The target is a helix-turn-helix domain-containing protein from Enterococcus cecorum, and the binder is an antibody Fv, made of a VH and a VL chain.

Target sequence: MWEKIAYQLKKKGITKYRLAQLSGLSEETLTNIKLGRSKNPSFFTIYKISVALDISLESLIPDEWKE

Starting design: VH: QVQLQESGPGLVKPSETLSLTCTVSGGSISSEDSYWGWIRQPPGKGLEWIGSIDDDGSTNYNPSLKSRVTISVDTSKNQFSLKMNSMTAADTAVYYCARRSFILDESSGSDSTSYFEYWGQGTLVTVSS VL: QSALTQPPSVSGAPGQRVAISCTGSSANIRYGFIAHWYQQLPRTAPKLLIYGKNNRASGVPDRFSGSQSGTSASLVITGLQPEDEADYFCQSLDFTTQVRVFGTGTKVTVL

Modelled complex:
Amino acid sequence: MWEKIAYQLKKKGITKYRLAQLSGLSEETLTNIKLGRSKNPSFFTIYKISVALDISLESLIPDEWKE
Amino acid sequence: QVQLQESGPGLVKPSETLSLTCTVSGGSISSEDSYWGWIRQPPGKGLEWIGSIDDDGSTNYNPSLKSRVTISVDTSKNQFSLKMNSMTAADTAVYYCARRSFILDESSGSDSTSYFEYWGQGTLVTVSS
Amino acid sequence: QSALTQPPSVSGAPGQRVAISCTGSSANIRYGFIAHWYQQLPRTAPKLLIYGKNNRASGVPDRFSGSQSGTSASLVITGLQPEDEADYFCQSLDFTTQVRVFGTGTKVTVL
């Protein structure tokens, strides 16, 4: 999951800190996803990220989950 | 046990740049879950967060100070630093370095927030002509 | 961003219970209000006391505890001791700005 988020951050030229501001999530919550501590983030966490990045929820789904 | 120690000048002239260093011992500054921050306290007053540097080298600053502040890390010396431009008398304070920590709260998908687990002893910086 | 609000001072006799309030705003809330607490003895650095909902930092006596309700948190000291005379600060996050926010501070005086 973090790999999908990181791709969007690089593509849009924004930081994890800026994503926290845009989504209203704490930067620590995003860091827990990055570090693999939060393996199953809540639906609302993923939704807030998708809205902040202006992308679909499907764009954030790890490839291994698609089948 | 992680220990932090501030170093730098105690006296700075108005309009000049403050440069402080925090030396970390008893642990690596490069640890993936370690965040390093600066906090200040004017004499007899409350605490103000200046900013921090996270595990990927990204910096985050208090918006009230952002234009004047740079935080950086030197992994070879196990140190991180603060530069603050254009110092004024209002910037006279005790400056602390600290390690920012946070825990995962897995209940109901709650957000996580940081606390400052380890603090340096602080260094007084006086801005005087 | 406004600081978290605390009473300027509280006092108690040795052995008594004191409570220190910490009040935030909606900017500090997601799944409740989480405040962290620090003790600052005279001329020393702040020291972590309570983090998260009610986790005591290493070496902190069990007479210190925390609680939260709505936009408010409290630090409670039971069995007040002379060495508890210090300044106490709460700390949280402004989720809108990502600013780390400290409370205004409370001086505890032991009578």
């Amino acid at each position: 999951m973090w790999e999908k988020i990181a791709y969007q951050l690089k593509k849009k030229g924004i930081t994890k800190y800026r994503l926290a501001q845009l989504s209203g999530l704490s930067e620590e919550t995003l860091t827990n996803i990055k570090l693999g501590r939060s393996k199953n983030p809540s639906f609302f966490t993923i939704y807030k990220i998708s809205v902040a990045l202006d992308i679909s929820l499907e764009s954030l789904i790890p490839d291994e989950w698609k089948e | 046990q992680v220990q932090l120690q501030e170093s730098g000048p105690g006296l700075v002239k108005p309009s000049e740049t403050l440069s402080l260093t925090c030396t970390v011992s008893g642990g690596s500054i490069s640890s993936e879950d370690s965040y390093w921050g600066w906090i200040r306290q004017p004499p007899g007053k409350g605490l103000e967060w200046i900013g921090s540097i996270d595990d990927d080298g990204s910096t985050n600053y208090n918006p009230s100070l952002k234009s004047r502040v740079t935080i950086s890390v030197d992994t070879s010396k196990n140190q991180f630093s603060l530069k603050m431009n254009s110092m004024t008398a209002a910037d006279t304070a005790v400056y602390y370095c600290a390690r920012r920590s946070f825990i995962l709260d897995e209940s109901s998908g709650s957000d996580s927030t940081s606390y400052f687990e380890y603090w340096g002893q602080g260094t007084l910086v006086t801005v005087s002509s | 961003q406004s600081a978290l609000t605390q009473p300027p001072s509280v006092s108690g006799a040795p052995g008594q219970r004191v409570a220190i309030s910490c009040t935030g705003s909606s900017a500090n809330i997601r799944y409740g209000f989480i405040a962290h607490w620090y003790q600052q003895l005279p001329r020393t650095a702040p020291k972590l006391l309570i983090y998260g909902k009610n986790n005591r930092a290493s070496g902190v006596p069990d007479r210190f505890s925390g609680s939260q309700s709505g936009t408010s948190a409290s630090l409670v000291i039971t069995g007040l001791q002379p060495e508890d005379e210090a300044d106490y600060f709460c700390q949280s996050l402004d989720f809108t700005t990502q600013v780390r926010v400290f409370g205004t501070g409370t001086k505890v005086t032991v009578l």

The site covers helical stretches around target Tyr17 and from Glu27 to Leu35, along with loops carrying Ser26 and Arg37. It is largely polar, with an acidic pair, Glu27 and Glu28, near basic Lys16, Lys34 and Arg37. Antibody numbering runs sequentially along each chain.

All structures and binding effects here are computed, not measured. Each step edits the best design so far, called the reference, and is compared with it.

Q: Would VL Gln98→Thr + VL Arg100→Lys make the binder better?

A: Probably not; it looks worse. In CDR-L3, Gln98 lies against target Tyr17, Ala20 and Gln21 and hydrogen-bonds to the backbone of Leu25 and Glu27, while VL Arg100 forms salt bridges with target Glu27 and Glu28. The variant cannot be placed reliably. Threonine may be too short, and lysine keeps the charge but lacks arginine's broad hydrogen-bonding head.

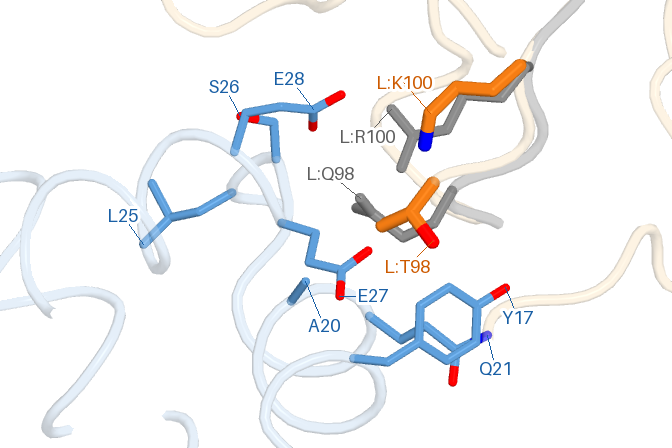
VL Gln98→Thr + VL Arg100→Lys laid onto the earlier pose near target Tyr17, Glu27 and Glu28, with old side chains gray, new ones orange and target residues blue. Each close-up shows one of several predicted models, with close polar atoms joined by dashes; the text follows the consensus of the predictions, so the two can differ.

Q: Can you tell me whether VL Leu93→Gly + VL Gln98→Asn damages the interface?

A: Yes, binding likely suffers badly. Leu93 rests against target Ser26, and glycine removes that side chain altogether. Asparagine keeps the amide of Gln98 but is a carbon shorter, perhaps too short to reach the target backbone. No trustworthy pose emerges to test either idea.

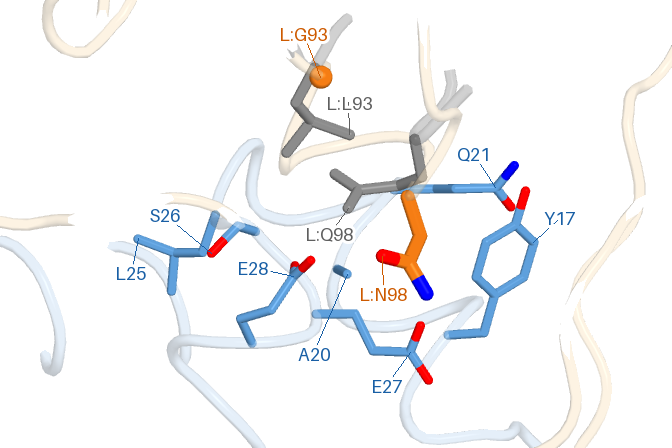
VL Leu93→Gly + VL Gln98→Asn laid onto the earlier pose near target Gln21, Leu25 and Ser26.

Q: What happens to affinity when VH Tyr35→Asn + VH Ser112→Tyr is introduced?

A: Predicted affinity holds steady. In CDR-H1, Asn35 gives up the tyrosine's hydrogen bond and packing with target Thr31. In CDR-H3, Tyr112 keeps the backbone hydrogen bonds to target Ser26 and Thr29 and extends its packing from Glu28 to Thr29 and Asn32. That gain may offset the losses, which include VH Asp55's salt bridge to target Lys16. The reference stays.

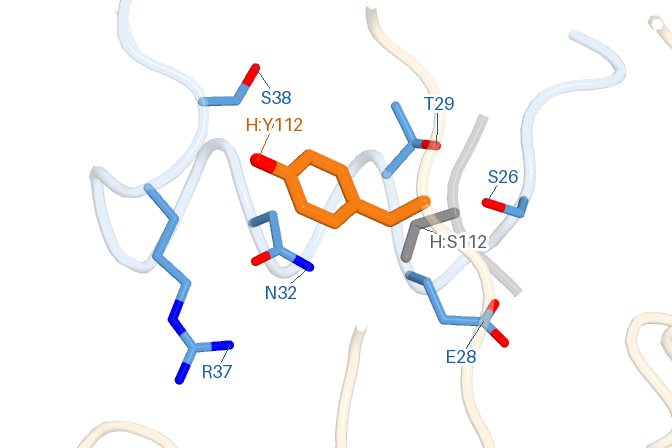
VH Ser112→Tyr beside target Ser26, Glu28, Thr29 and Asn32.

Q: Is the VH Phe102→Lys + VH Ile103→Tyr variant a stronger binder?

A: No, it is predicted to be weaker. In CDR-H3, Phe102 spreads its ring over target Glu28, Thr31 and Asn32, while Ile103 only grazes Asn32. Lysine might seem a good partner for Glu28, but it offers no flat surface. The variant's placement is uncertain, and the bulkier Tyr103 could share the blame.

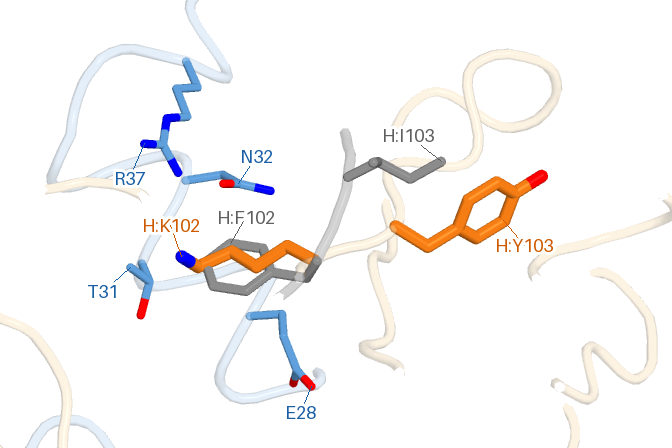
VH Phe102→Lys + VH Ile103→Tyr near target Glu28, Thr31 and Asn32.

Q: Would VL Leu93→Ile + VL Thr97→Val improve the binder?

A: Probably not; it looks worse. Isoleucine moves the branch of the side chain that meets target Ser26. Thr97 hydrogen-bonds to target Tyr17 and Gln21 through its backbone, which valine could also do in principle. With no dependable pose, the cause remains unclear.

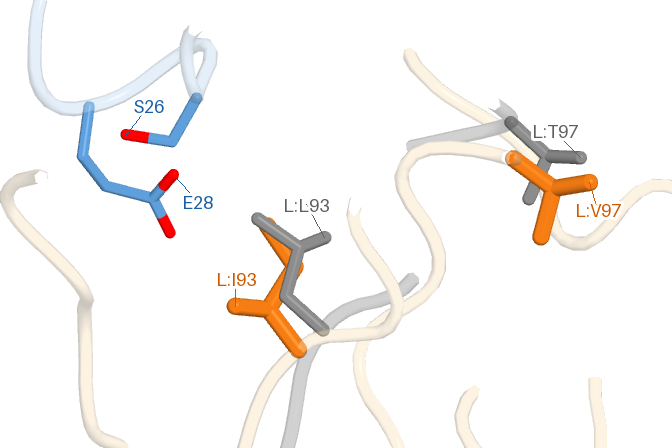
VL Leu93→Ile + VL Thr97→Val, with target Ser26 and Glu28.

Q: Does VH Asn60→Ile + VH Asp111→Tyr harm the interface?

A: No, binding likely holds. In CDR-H2, Ile60 still touches target Tyr17 but cannot make asparagine's hydrogen bond to Glu27. In CDR-H3, Tyr111 loses aspartate's hydrogen bond to target Thr29 and finds no lasting partner. VH Asp54 and Ser58 gain contact with target Tyr17, possibly compensating. The reference is unchanged.

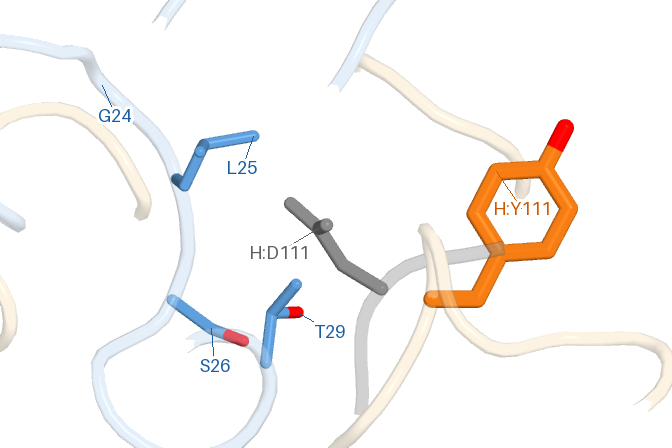
VH Asp111→Tyr near target Ser26 and Thr29.

Q: How does affinity respond to VH Asp54→Tyr + VH Leu104→Tyr?

A: Predicted affinity rises, and this becomes the reference. In CDR-H2, Asp54 pairs with target Lys16 but sits close to the like-charged Glu27. Tyr54 instead hydrogen-bonds to Glu27 and lies against both it and Tyr17. In CDR-H3, Tyr104 keeps leucine's contacts with target Asn32 and Arg37 and also reaches Ser38.

The neighbours adjust: VH Asp55 and Asp56 trade their lysine salt bridges for contact with target Tyr17, and VH Glu32 picks up target Lys34. Relieved repulsion and broader packing plausibly explain the gain, though neither tyrosine is tested alone.

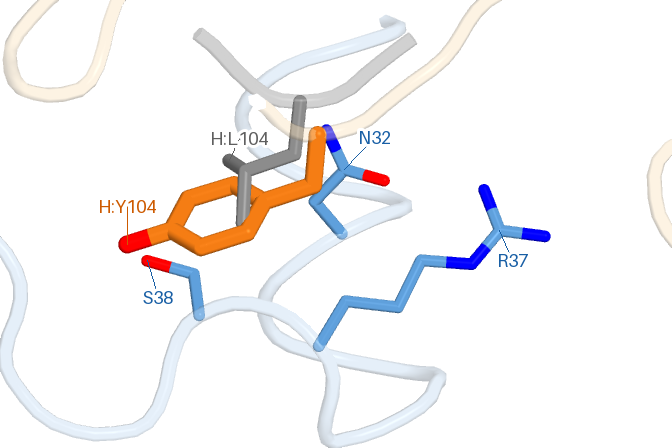
VH Leu104→Tyr beside target Asn32, Arg37 and Ser38.

Q: Does the VH Asp56→Glu + VH Phe102→Val variant bind more strongly?

A: No, it is expected to bind more weakly. The longer Glu56 shifts from target Tyr17 to Thr15. Val102 still touches target Glu28 but no longer covers Thr31 or Asn32, presumably because it is too small. VH Asp55 also loses its hydrogen bond to target Tyr17.

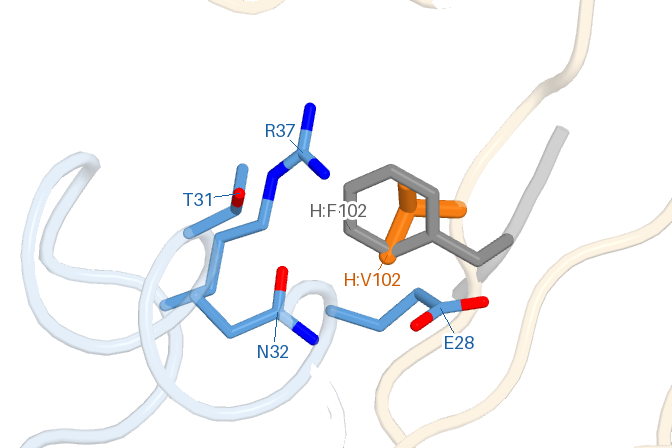
VH Phe102→Val near target Glu28, Thr31 and Asn32.

Q: Would VH Phe102→Leu + VL Leu93→Met make a better binder?

A: Probably not; it looks worse. Leu102 covers target Glu28 and Thr31 but misses Asn32, and Met93 only brushes Ser26 and Glu28. VH Ser114 also loses its backbone hydrogen bond to target Glu28. Both replacements are hydrophobic, which suggests that shape matters here as well as greasiness.

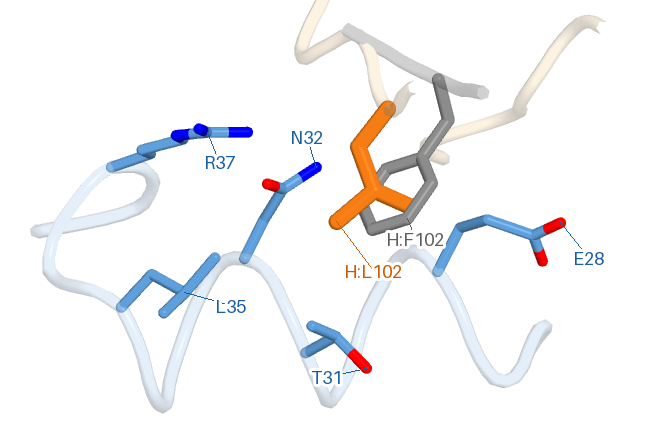
VH Phe102→Leu near target Glu28, Thr31 and Asn32.

Q: Can you tell whether VH Asp55→Ile + VL Gln98→Tyr damages the interface?

A: Yes, binding likely suffers severely. Isoleucine cannot replace the hydrogen bond from Asp55's side chain to target Tyr17. A tyrosine ring may fit poorly where Gln98 bonds to the backbone of target Leu25. Both explanations are tentative, since the variant has no reliable pose.

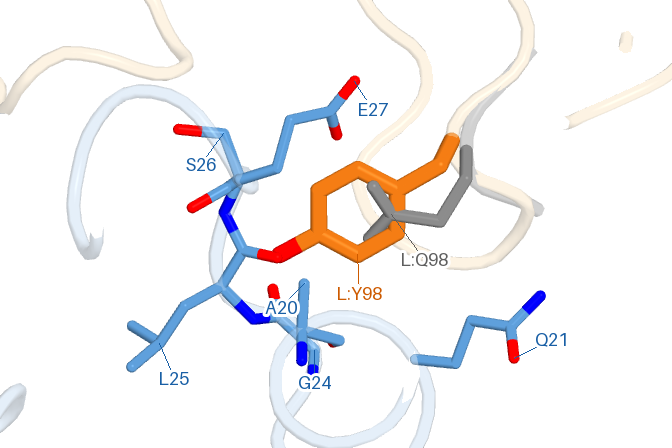
VL Gln98→Tyr laid onto the earlier pose near target Ala20, Gln21 and Leu25.

Q: What happens to affinity with VH Ser31→Asp + VL Ile29→Val?

A: It rises in the prediction, and both edits join the reference. These positions, in CDR-H1 and CDR-L1, have no lasting contact with the target before or after, and VL Tyr31 even loses touch with target Ser42 and Phe44. The contacts do not explain the gain; an effect on loop shape is one possibility.

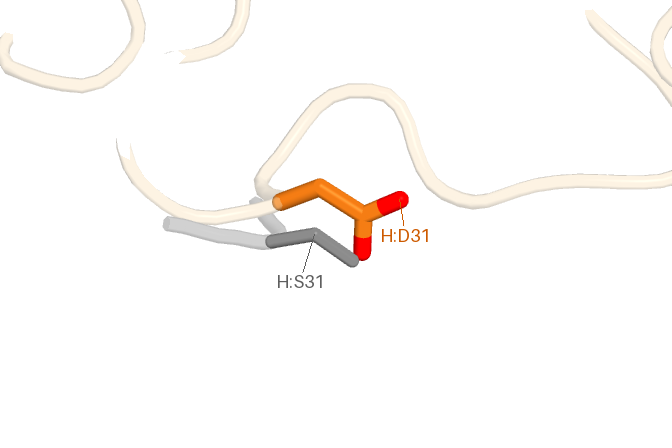
VH Ser31→Asp, with no target residue close enough to be drawn.

Q: On this reference, is the VH Asp56→Glu + VH Phe102→Val variant a stronger binder?

A: No, it is modelled as far weaker. Glu56 leaves target Tyr17 and scarcely reaches Thr15, while Val102 again keeps only Glu28. VH Arg100 also loses a salt bridge to target Glu28. The same pair has now cost packing in two backgrounds.

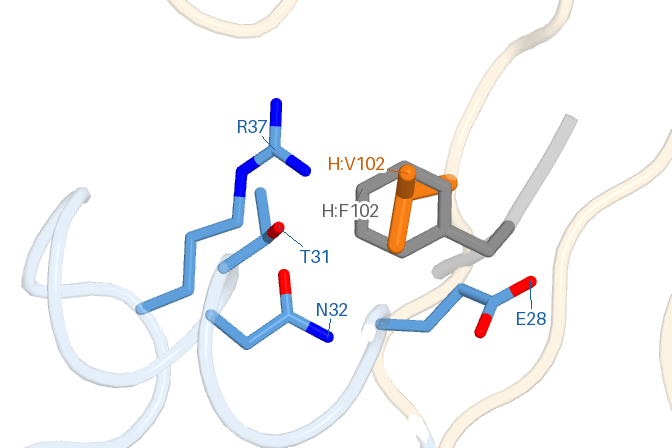
VH Phe102→Val with target Glu28, Thr31, Asn32 and Arg37.

Q: Would VH Tyr35→Met + VH Asp111→Thr make the binder better?

A: Probably, yes, and the pair is carried forward. By now Tyr35 has no stable target contact, and Met35 makes none either. Thr111, like the aspartate in this reference, just skims target Thr29. VL Tyr31 regains its packing against target Phe44, so the benefit may be indirect; the edited residues' own contacts do not account for it.

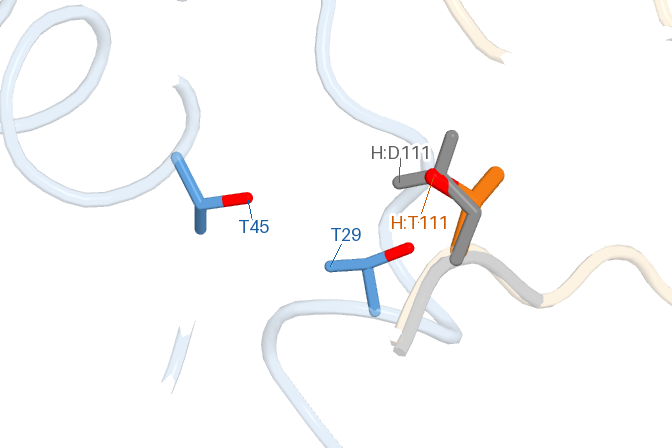
VH Asp111→Thr near target Thr29 and Thr45.

Q: Does VH Ser112→Lys + VL Phe95→Ser damage the interface?

A: Yes, binding likely suffers greatly. Lys112 loses serine's backbone hydrogen bonds to target Ser26 and Thr29 and its packing against Glu28. In CDR-L3, Ser95 still touches target Ser26, with a much smaller side chain. VH Thr111 picks up target Ser26 and Thr29, but VH Ile103 and Ser114 lose backbone bonds to target Asn32 and Glu28, suggesting that CDR-H3 shifts. Size alone seems an unlikely cause at VH 112, where tyrosine kept the backbone bonds.

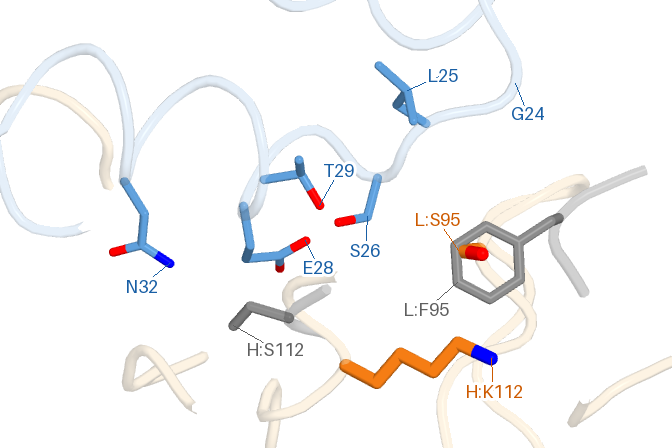
VH Ser112→Lys + VL Phe95→Ser near target Ser26, Glu28 and Thr29.

Q: What does VH Asp56→Met + VH Thr113→Asn do to affinity?

A: Predicted affinity falls sharply. Asp56 sits against target Tyr17, while Thr113 in CDR-H3 has only slight contact with Glu28. The variant cannot be positioned with confidence. Methionine, like glutamate earlier, may be too long for VH 56, but the asparagine could also contribute.

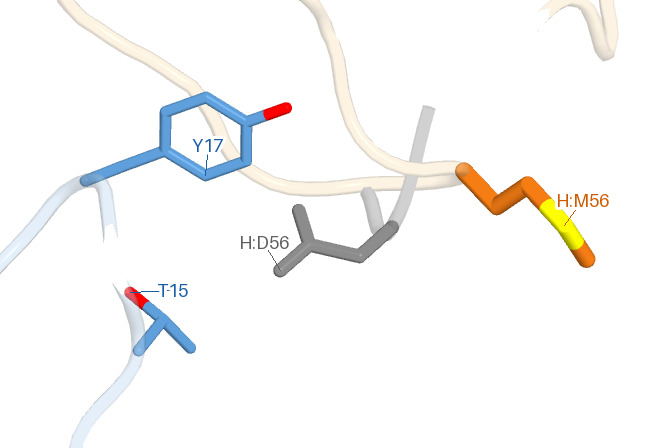
VH Asp56→Met laid onto the earlier pose near target Thr15 and Tyr17.

The best design overall combines VH Ser31→Asp + Tyr35→Met + Asp54→Tyr + Leu104→Tyr + Asp111→Thr with VL Ile29→Val. It is predicted to bind far better than the start, with a confidently modelled interface.

Final design: VH: QVQLQESGPGLVKPSETLSLTCTVSGGSISDEDSMWGWIRQPPGKGLEWIGSIYDDGSTNYNPSLKSRVTISVDTSKNQFSLKMNSMTAADTAVYYCARRSFIYDESSGSTSTSYFEYWGQGTLVTVSS VL: QSALTQPPSVSGAPGQRVAISCTGSSANVRYGFIAHWYQQLPRTAPKLLIYGKNNRASGVPDRFSGSQSGTSASLVITGLQPEDEADYFCQSLDFTTQVRVFGTGTKVTVL

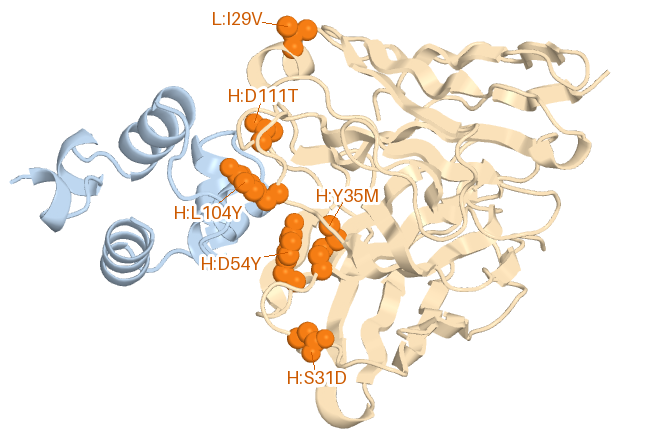
The whole final complex, with the target pale blue, the binder pale orange and side chains that differ from the start as orange spheres.

So what does this target want? The predictions favor aromatic rings spread over its polar surface: VH Phe102 over target Glu28, Thr31 and Asn32, VH Tyr104 over Asn32, Arg37 and Ser38, and VH Tyr54 against Tyr17 and Glu27. They favor matched charges too, with arginine at VH 100 and VL 100 facing the target's acidic patch, and VH Glu32 and Asp33 facing its lysines. VH Ile103, Ser112 and Ser114 anchor CDR-H3 through backbone hydrogen bonds, while the short, polar VH Asp55 and Asp56 meet target Tyr17. VL Leu93 and Phe95 supply hydrophobic packing at target Ser26, and VL Tyr31 meets Phe44.

Because edits come in pairs, the cautions are inferences. The predictions argue against an acid close to target Glu27, non-aromatic residues at VH 102, longer side chains at VH 56 and changes that unseat the CDR-H3 backbone. They also favor keeping VL Leu93 and Gln98: every variant replacing either fares worse, even though Gln98 shows no steady contact in the final model.